# Side-chain replacements in a nanobody against a BRO family protein

The target is a BRO family protein, and the sequence used here may represent a single domain. Its site is mostly helical, with exposed aromatic and aliphatic side chains among charged ones.

Target sequence: MRLVENETFGTLEIDFYVDENRNIYVTIEQLAAGFGYKSRNSIDVMMNRQHYLRENKFSVPYSLSGTDGKQYETRLFNKRGIYEIGMLSRTKQGKTFRNWLYDYIEELEQENFEFRLQRALEKPERQDLTDIIQEKGLSPHYYKHYTDLLFKSVTGMNAKQLKDQRGEASTALDLLTAEEMEHYRQYERVAISLIDLQWPYEDVKTVLRKEVDANADNIG

Starting nanobody sequence: QVQLVESGGGSAQPGGSLRLSCAVSGSGLFPLIMGWFRQAPGKQRELVARILLGDILINYADSVKGRFTISRDNGWNTVYLQSNSLKPEDSAVYYCNVLGYFFRRGELPEYWGQGTQVTVSS

Predicted starting complex, target first:
Amino acid sequence: MRLVENETFGTLEIDFYVDENRNIYVTIEQLAAGFGYKSRNSIDVMMNRQHYLRENKFSVPYSLSGTDGKQYETRLFNKRGIYEIGMLSRTKQGKTFRNWLYDYIEELEQENFEFRLQRALEKPERQDLTDIIQEKGLSPHYYKHYTDLLFKSVTGMNAKQLKDQRGEASTALDLLTAEEMEHYRQYERVAISLIDLQWPYEDVKTVLRKEVDANADNIG
Amino acid sequence: QVQLVESGGGSAQPGGSLRLSCAVSGSGLFPLIMGWFRQAPGKQRELVARILLGDILINYADSVKGRFTISRDNGWNTVYLQSNSLKPEDSAVYYCNVLGYFFRRGELPEYWGQGTQVTVSS
Repeated sequence: MRLVENETFGTLEIDFYVDENRNIYVTIEQLAAGFGYKSRNSIDVMMNRQHYLRENKFSVPYSLSGTDGKQYETRLFNKRGIYEIGMLSRTKQGKTFRNWLYDYIEELEQENFEFRLQRALEKPERQDLTDIIQEKGLSPHYYKHYTDLLFKSVTGMNAKQLKDQRGEASTALDLLTAEEMEHYRQYERVAISLIDLQWPYEDVKTVLRKEVDANADNIG
Repeated sequence: QVQLVESGGGSAQPGGSLRLSCAVSGSGLFPLIMGWFRQAPGKQRELVARILLGDILINYADSVKGRFTISRDNGWNTVYLQSNSLKPEDSAVYYCNVLGYFFRRGELPEYWGQGTQVTVSS
């Protein structure tokens, strides 16, 4: 979990957290205050009556560091959990707060992704594929997976197939034409950017395959 | 729901220009790849142009290179096709195509517009 944004609803400050799966969360305390409750206890009572609200589909426990250096226990609610709490809360303030919170979470999902994407696109010339794989904690064998994907995206062949068809060279890169090398570097920038955004291999592959299929087959 | 709305089609004389627009809307959708395909009567749908990840990769069909320019708005909500030096062979229904990304779920769905007719006089 990482704090990514702070915004106000009237005089109430709301902190937004993000997990590795790009889910956005709000603390139980700020959620309770937004619905007009005195404390989190009203939501704790809801969870005691409606046990499903504790399931990871709706909320997760979390520890915050206080200004005194102590850990304080809280709970983070995602959009599904916020919706469920909103359905259980019928106050006029709760309806207005829920609508505002939903709209802001959707904007944050869009704007934060766009910001991260723009920053990643500004970086690719400063990182190579080996560096980004290591930085993101991926297994070293992903270097071969991504390089074979890049060769296949450009030529329709992996590195071994390229050598088998085009003959011996010190590297498979030496077997590319100038046009193919230019495309390889462009696809490499795409891959590095998406890896920097912590995209799984299969999603990076899907993006590159859609581009290759569009160019080759005149999709209808 | 996701909607793709094409506009800017119509009739042109040979050598003329048209500017196609495709407005993309959908809660939580980010358009990763935006582009244009076209289909003339009795022919297969073919790629015209695509723009990927904020212009990192732009592809044109050979038949339109140097005449057509694809671009997008800064907000990533609209893709444009500036179609110059139009030929009768460019007459077709033009379809907006988007590979989207739902940030929350990591899904990569593909969407097609309804199409807009471009007719260049012979």

Numbering runs sequentially along each chain and follows no antibody scheme. All structures and effects on binding are computed predictions, not measurements.

At the start, the binder's Leu32 (CDR1) and Tyr101 (CDR3) both rest on target Phe113 and Trp199. In CDR2, Leu52, Leu53 and Ile56 gather around target Val190. Each trial is compared with the working design, the highest-ranking sequence up to that point.

## Trial 1: L32Y/R104S/E110D

L32Y/R104S/E110D ranks lower than the starting design, which is kept. Binder Ser104 removes a positive charge near target Lys79 and hydrogen-bonds to target Glu106. However, Tyr32 trades target Phe113 for Val207, and the shorter Asp110 loses the salt bridge to target Lys210. These losses may outweigh the relief of charge repulsion.

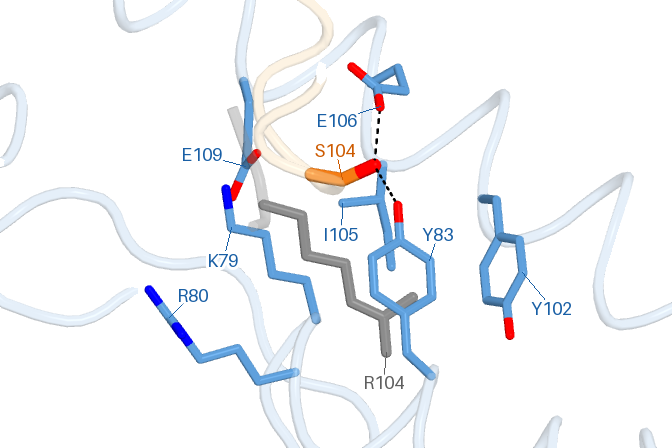
R104S is shown near target Lys79 and Glu106, with the old side chain gray, the new one orange and target residues blue. In every panel, a dashed line is a polar contact in that particular model; the text counts only contacts that most of the models share.

## Trial 2: I33V/L57V

I33V/L57V ranks higher and becomes the working design. Each replacement removes one carbon. Binder Val57 keeps target Gln186 and Tyr187 but leaves Glu211, while Val33 in CDR1 only grazes the target. The nanobody shifts, bringing its framework Phe37 onto target Val212 and its Arg50 into a hydrogen bond with the backbone of target Arg209. Smaller side chains may permit better seating, though neither can be credited alone.

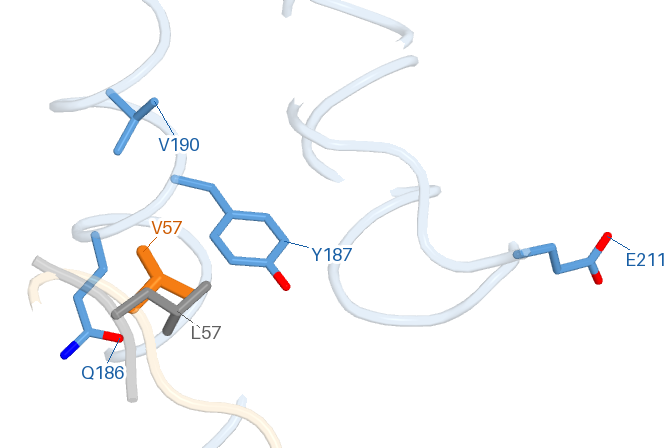
L57V is shown with target Gln186, Tyr187, Val190 and Glu211.

## Trial 3: F30A/I56W/L108S

F30A/I56W/L108S ranks far lower and is discarded. Binder Phe30 covers target Gln110, Phe113 and Glu114, and binder Leu108 lies against target Trp199, Asp203 and Thr206. Alanine and serine retain only traces of these contacts. The bulky Trp56 reaches target Leu121 in a shifted pose, but this apparently cannot repay the nonpolar surface removed from two loops.

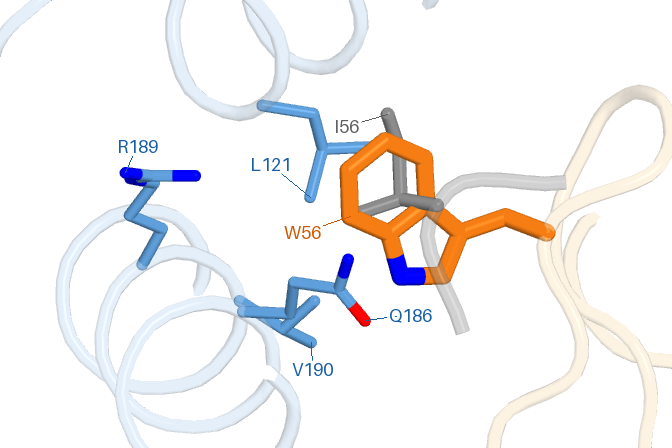
I56W is shown with target Leu121, Gln186, Arg189 and Val190.

## Trial 4: L32D/N59E

With L32D/N59E the design ranks lower, so neither replacement stays. Binder Asp32 forms a salt bridge with target Arg22, and Glu59 in CDR2 forms one with target Lys210 while still hydrogen-bonding to Tyr187. Yet position 32 loses target Trp199, and the binder's Phe30 leaves target Phe113 and Glu114 as the pose moves. The cost of stripping water from a carboxylate beside an aromatic patch may exceed what the salt bridges return.

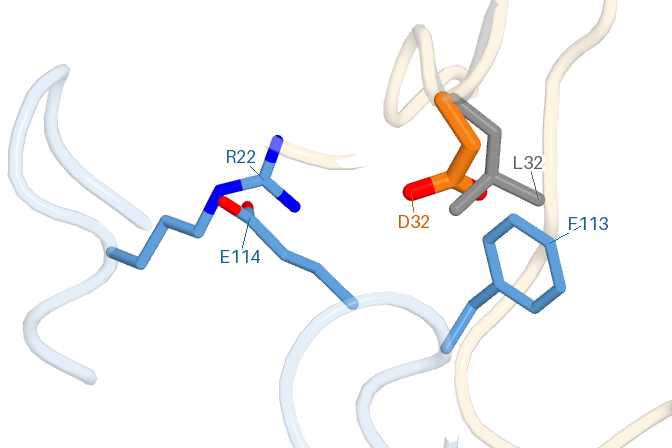
L32D is shown near target Arg22, Phe113 and Glu114, with the old binder superimposed on the new pose.

## Trial 5: L52I/I56V/F103P

L52I/I56V/F103P ranks higher, and all three replacements are carried forward. Binder Val56 settles against target Leu121, Arg189 and Val190, which isoleucine only brushes in the previous working design. Ile52 stays on target Val190. In CDR3, Pro103 keeps target Phe113 but gives up Glu109 and Gln110. A closer CDR2 fit is a plausible cause, and proline may also stiffen its loop, but the contributions are not separated.

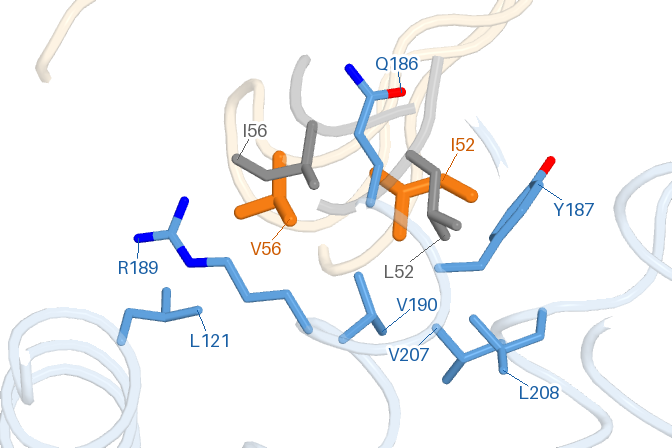
I56V and L52I are shown with target residues including Leu121, Arg189 and Val190.

## Trial 6: G100V/R105S/E110D

G100V/R105S/E110D ranks about level, and the working design stands. Binder positions 100 and 105, both in CDR3, make no lasting target contact before or after. Asp110 loses the salt bridge that glutamate now makes with target Arg209, which suggests that this ion pair contributes little.

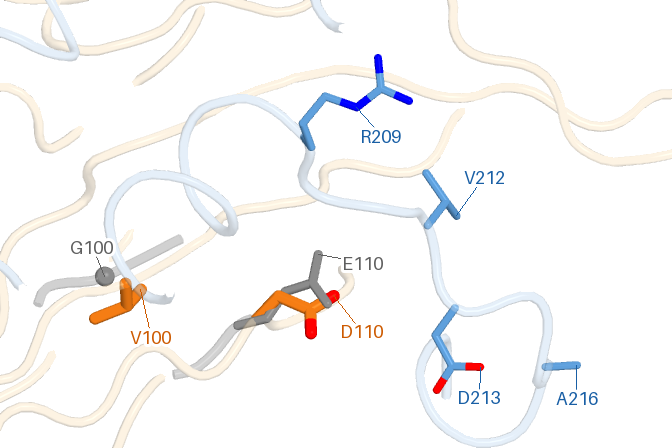
E110D and G100V are shown with target Arg209, Val212, Asp213 and Ala216.

## Trial 7: P109A/E110D

P109A/E110D leaves the rank essentially unchanged and is not adopted. Binder Ala109 just reaches target Asn218, whereas proline has no persistent partner. Here Asp110 keeps the bridge to target Arg209, so similar ranks occur with and without it.

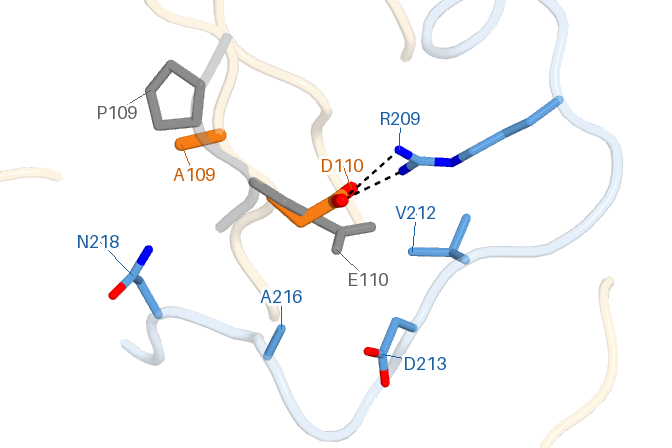
E110D and P109A are shown near target Arg209 and Asn218.

## Trial 8: R50Y/I52F/L108K

R50Y/I52F/L108K ranks much lower and is dropped. Binder Tyr50 lies against target Lys210, replacing arginine's hydrogen bond to the Arg209 backbone. Phe52 spreads from target Val190 to Leu117 and Val207, and Lys108 pairs with target Asp203 but leaves Thr206. The pose changes, and binder Leu53 comes off target Val190. Two new rings may overcrowd CDR2 despite the added contacts.

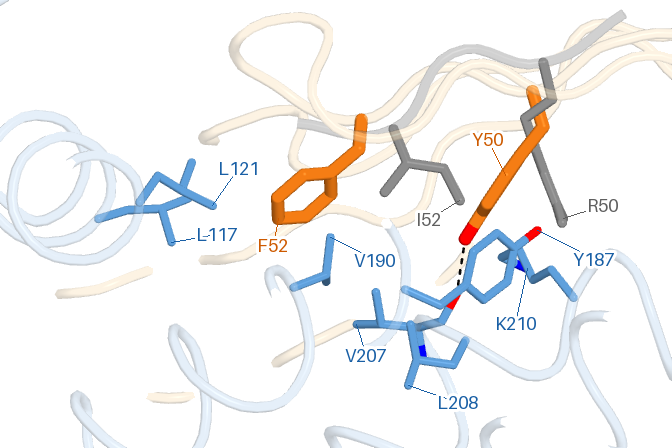
I52F and R50Y are shown with target residues including Leu117, Val190, Val207 and Lys210.

## Trial 9: V57I/P103L

The pair V57I/P103L ranks lower and is set aside. Both larger side chains gain a partner: Ile57 adds target Val190, and Leu103 adds target Glu109. Meanwhile the nanobody moves, its Ile52 losing target Val190 and its framework Asn74 losing target Glu20. Extra bulk may simply displace existing packing.

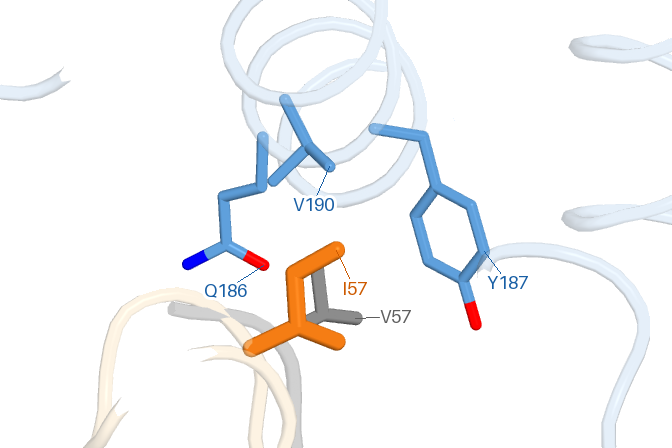
V57I is shown with target Gln186, Tyr187 and Val190.

## Trial 10: L32I/R104Y

L32I/R104Y ranks alongside the working design and does not replace it. Binder Ile32 preserves contact with target Phe113 and Trp199 and adds Val207. Tyr104 exchanges a salt bridge with target Glu5 for packing against target Lys79, Ile105, Glu106 and Glu109. Losses elsewhere, including binder Val56 against target Leu121, may offset these gains.

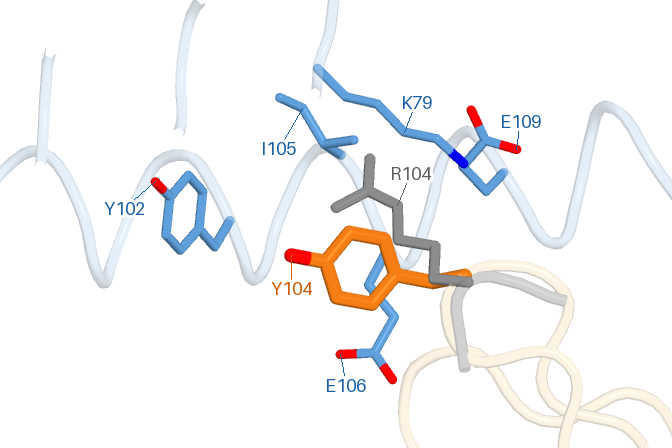
R104Y is shown near target Lys79, Ile105, Glu106 and Glu109, with the old binder superimposed on the new pose.

## Trial 11: V56I/L108P

V56I/L108P ranks far lower and is rejected. Binder Ile56 loses target Arg189, and Pro108 keeps target Asp203 but loses Trp199 and Thr206. In the altered pose, the binder's Arg50 no longer bonds to the target backbone, and its Pro103 leaves target Phe113. Both CDR2 and CDR3 are disturbed, so either replacement could be responsible.

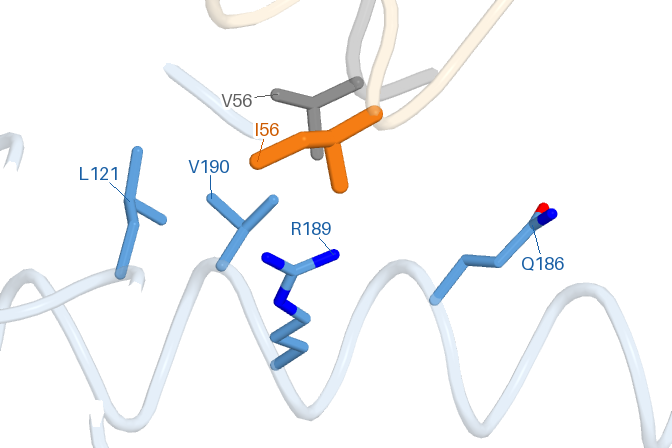
V56I is shown with target Leu121, Gln186, Arg189 and Val190.

## Trial 12: L29I/R105S/E110D

The rank hardly moves with L29I/R105S/E110D, and the working design is retained. Neither the old nor the new side chains at binder positions 29 and 105 engage the target consistently. Asp110 lacks the bridge to target Arg209, again at no evident cost.

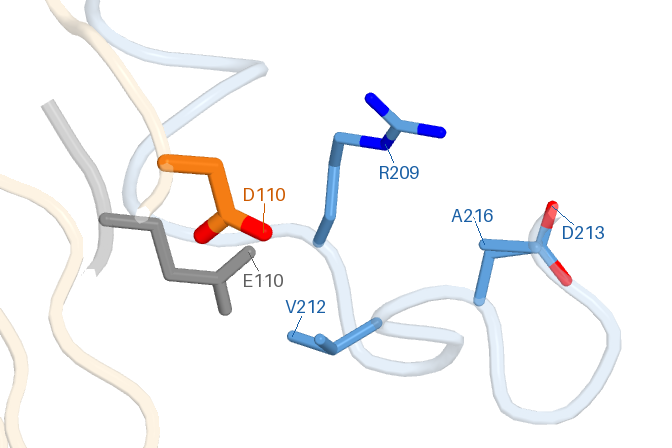
E110D is shown with target Arg209, Val212, Asp213 and Ala216.

## Trial 13: V56I/P103F/E110D

V56I/P103F/E110D ranks lower and is not kept. Binder Ile56 and Asp110 retain their predecessors' partners, Phe103 adds target Glu109, and binder Asn74 leaves target Glu20. These contacts do not readily explain the decline. Since E110D appears in several level trials, restoring the starting residues at 56 and 103 is the likelier cause.

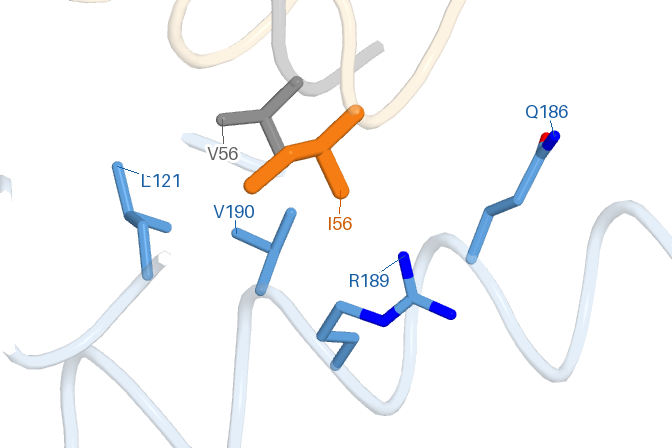
V56I is shown among target Leu121, Gln186, Arg189 and Val190.

## Trial 14: L32A/Y101E

L32A/Y101E ranks lower, leaving the working design in place. Both original binder residues contact target Phe113 and Trp199. Afterwards Ala32 holds only the tryptophan, Glu101 scarcely reaches it, and the pose shifts. A methyl group and a carboxylate probably cover these rings poorly.

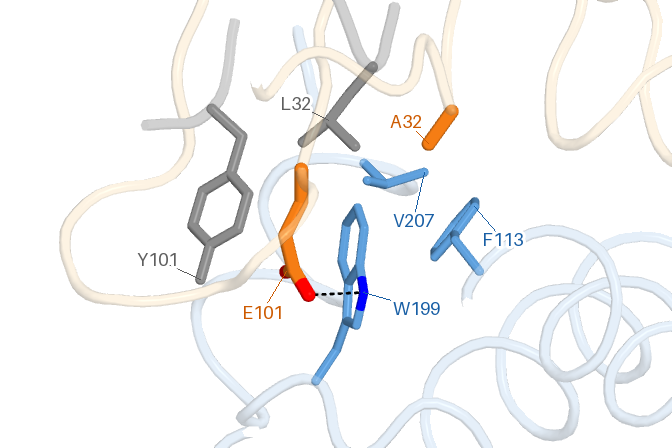
L32A and Y101E are shown with target Phe113, Trp199 and Val207.

## Trial 15: L108P/P109A/E110D

L108P/P109A/E110D ranks about the same and is not carried forward. Binder Pro108 loses target Thr206 but keeps Trp199 and Asp203. Ala109 brushes target Asn218, and Asp110 still pairs with target Arg209. Proline at 108 can therefore be tolerated. The contrast with trial 11 may reflect the retained tryptophan contact, a more flexible neighbor at 109, or the absence of V56I.

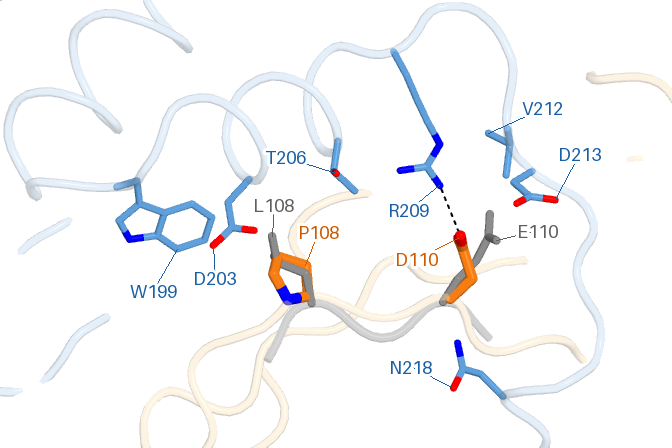
L108P and E110D are shown near target Trp199, Asp203, Thr206 and Arg209.

## Trial 16: I52L/N59Y

With I52L/N59Y the design ranks far lower, and both replacements are discarded. Binder Leu52 keeps target Val190 and adds Leu121. Tyr59 rests on target Lys210, giving up asparagine's hydrogen bond to Tyr187. As the nanobody repositions, its Val56 loses target Leu121, Arg189 and Val190. The missing hydrogen bond, the changed branching at 52, or both may unseat CDR2.

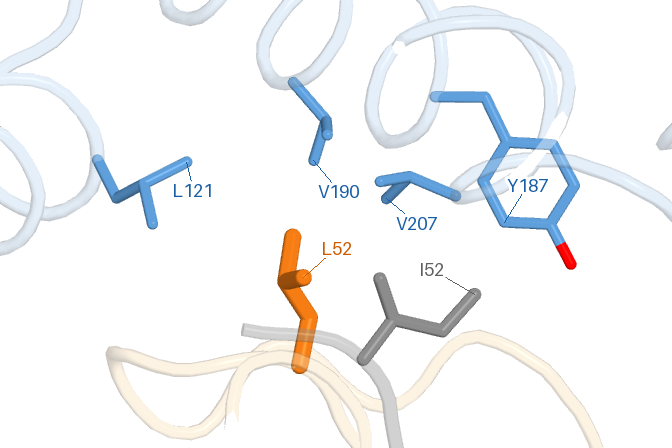
I52L is shown with target Leu121, Tyr187, Val190 and Val207.

## Trial 17: Y101R/L108G/E110R

Y101R/L108G/E110R ranks much lower and is not adopted. Binder Arg101 maintains contact with target Phe113 and Trp199 and gains a salt bridge to Asp203. Gly108, however, loses all of leucine's packing, and Arg110 puts a positive charge beside target Arg209. Binder Leu32 also slips off target Phe113 as the pose changes. Lost packing and charge repulsion probably act together.

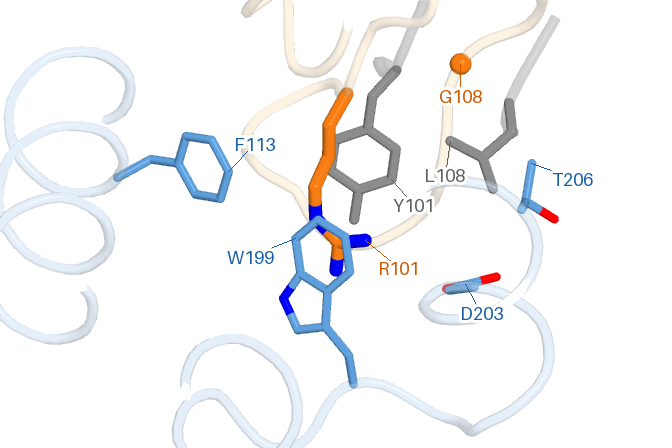
Y101R and L108G are shown with target Phe113, Trp199, Asp203 and Thr206.

## The final design: I33V/L52I/I56V/L57V/F103P

The best design is that of trial 5, which includes the replacements from trial 2. It ranks far higher than the start, and its interface is predicted with moderate confidence.

Final sequence: QVQLVESGGGSAQPGGSLRLSCAVSGSGLFPLVMGWFRQAPGKQRELVARIILGDVVINYADSVKGRFTISRDNGWNTVYLQSNSLKPEDSAVYYCNVLGYFPRRGELPEYWGQGTQVTVSS

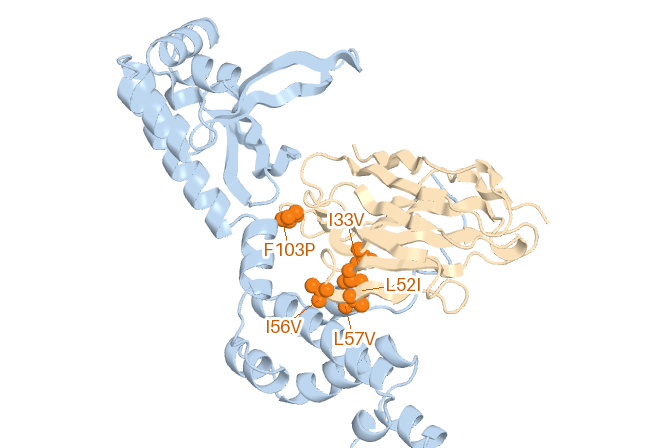
The final complex is shown with the target pale blue, the binder pale orange and side chains that differ from the start as orange spheres.

## What this target wants from a binder

The predictions favor nonpolar cover for target Phe113 and Trp199, supplied by the binder's Phe30, Leu32, Tyr101, Pro103 and Leu108. Isoleucine at 32 and proline at 108 are tolerated in some combinations. Designs that put charged residues, alanine, serine or glycine in this group all rank lower.

Around target Leu121, Tyr187 and Val190, the favored binder side chains are compact and aliphatic: Ile52, Leu53, Val56 and Val57. Alongside them, binder Arg50 hydrogen-bonds to the backbone of target Arg209, and Asn59 to target Tyr187. The binder's framework adds packing on target Val212 and Ile219 through Phe37, Arg45, Tyr95 and Trp112. Binder positions 29, 100, 105 and 109 appear permissive for the replacements tried, and 110 generally accepts either acidic residue.

The predictions argue against aromatic rings in CDR2, enlarging the binder's valines at 56 and 57, placing a positive charge beside target Arg209, and trading hydrophobic packing for salt bridges. Because every trial combines replacements, each preference at a single position remains an inference.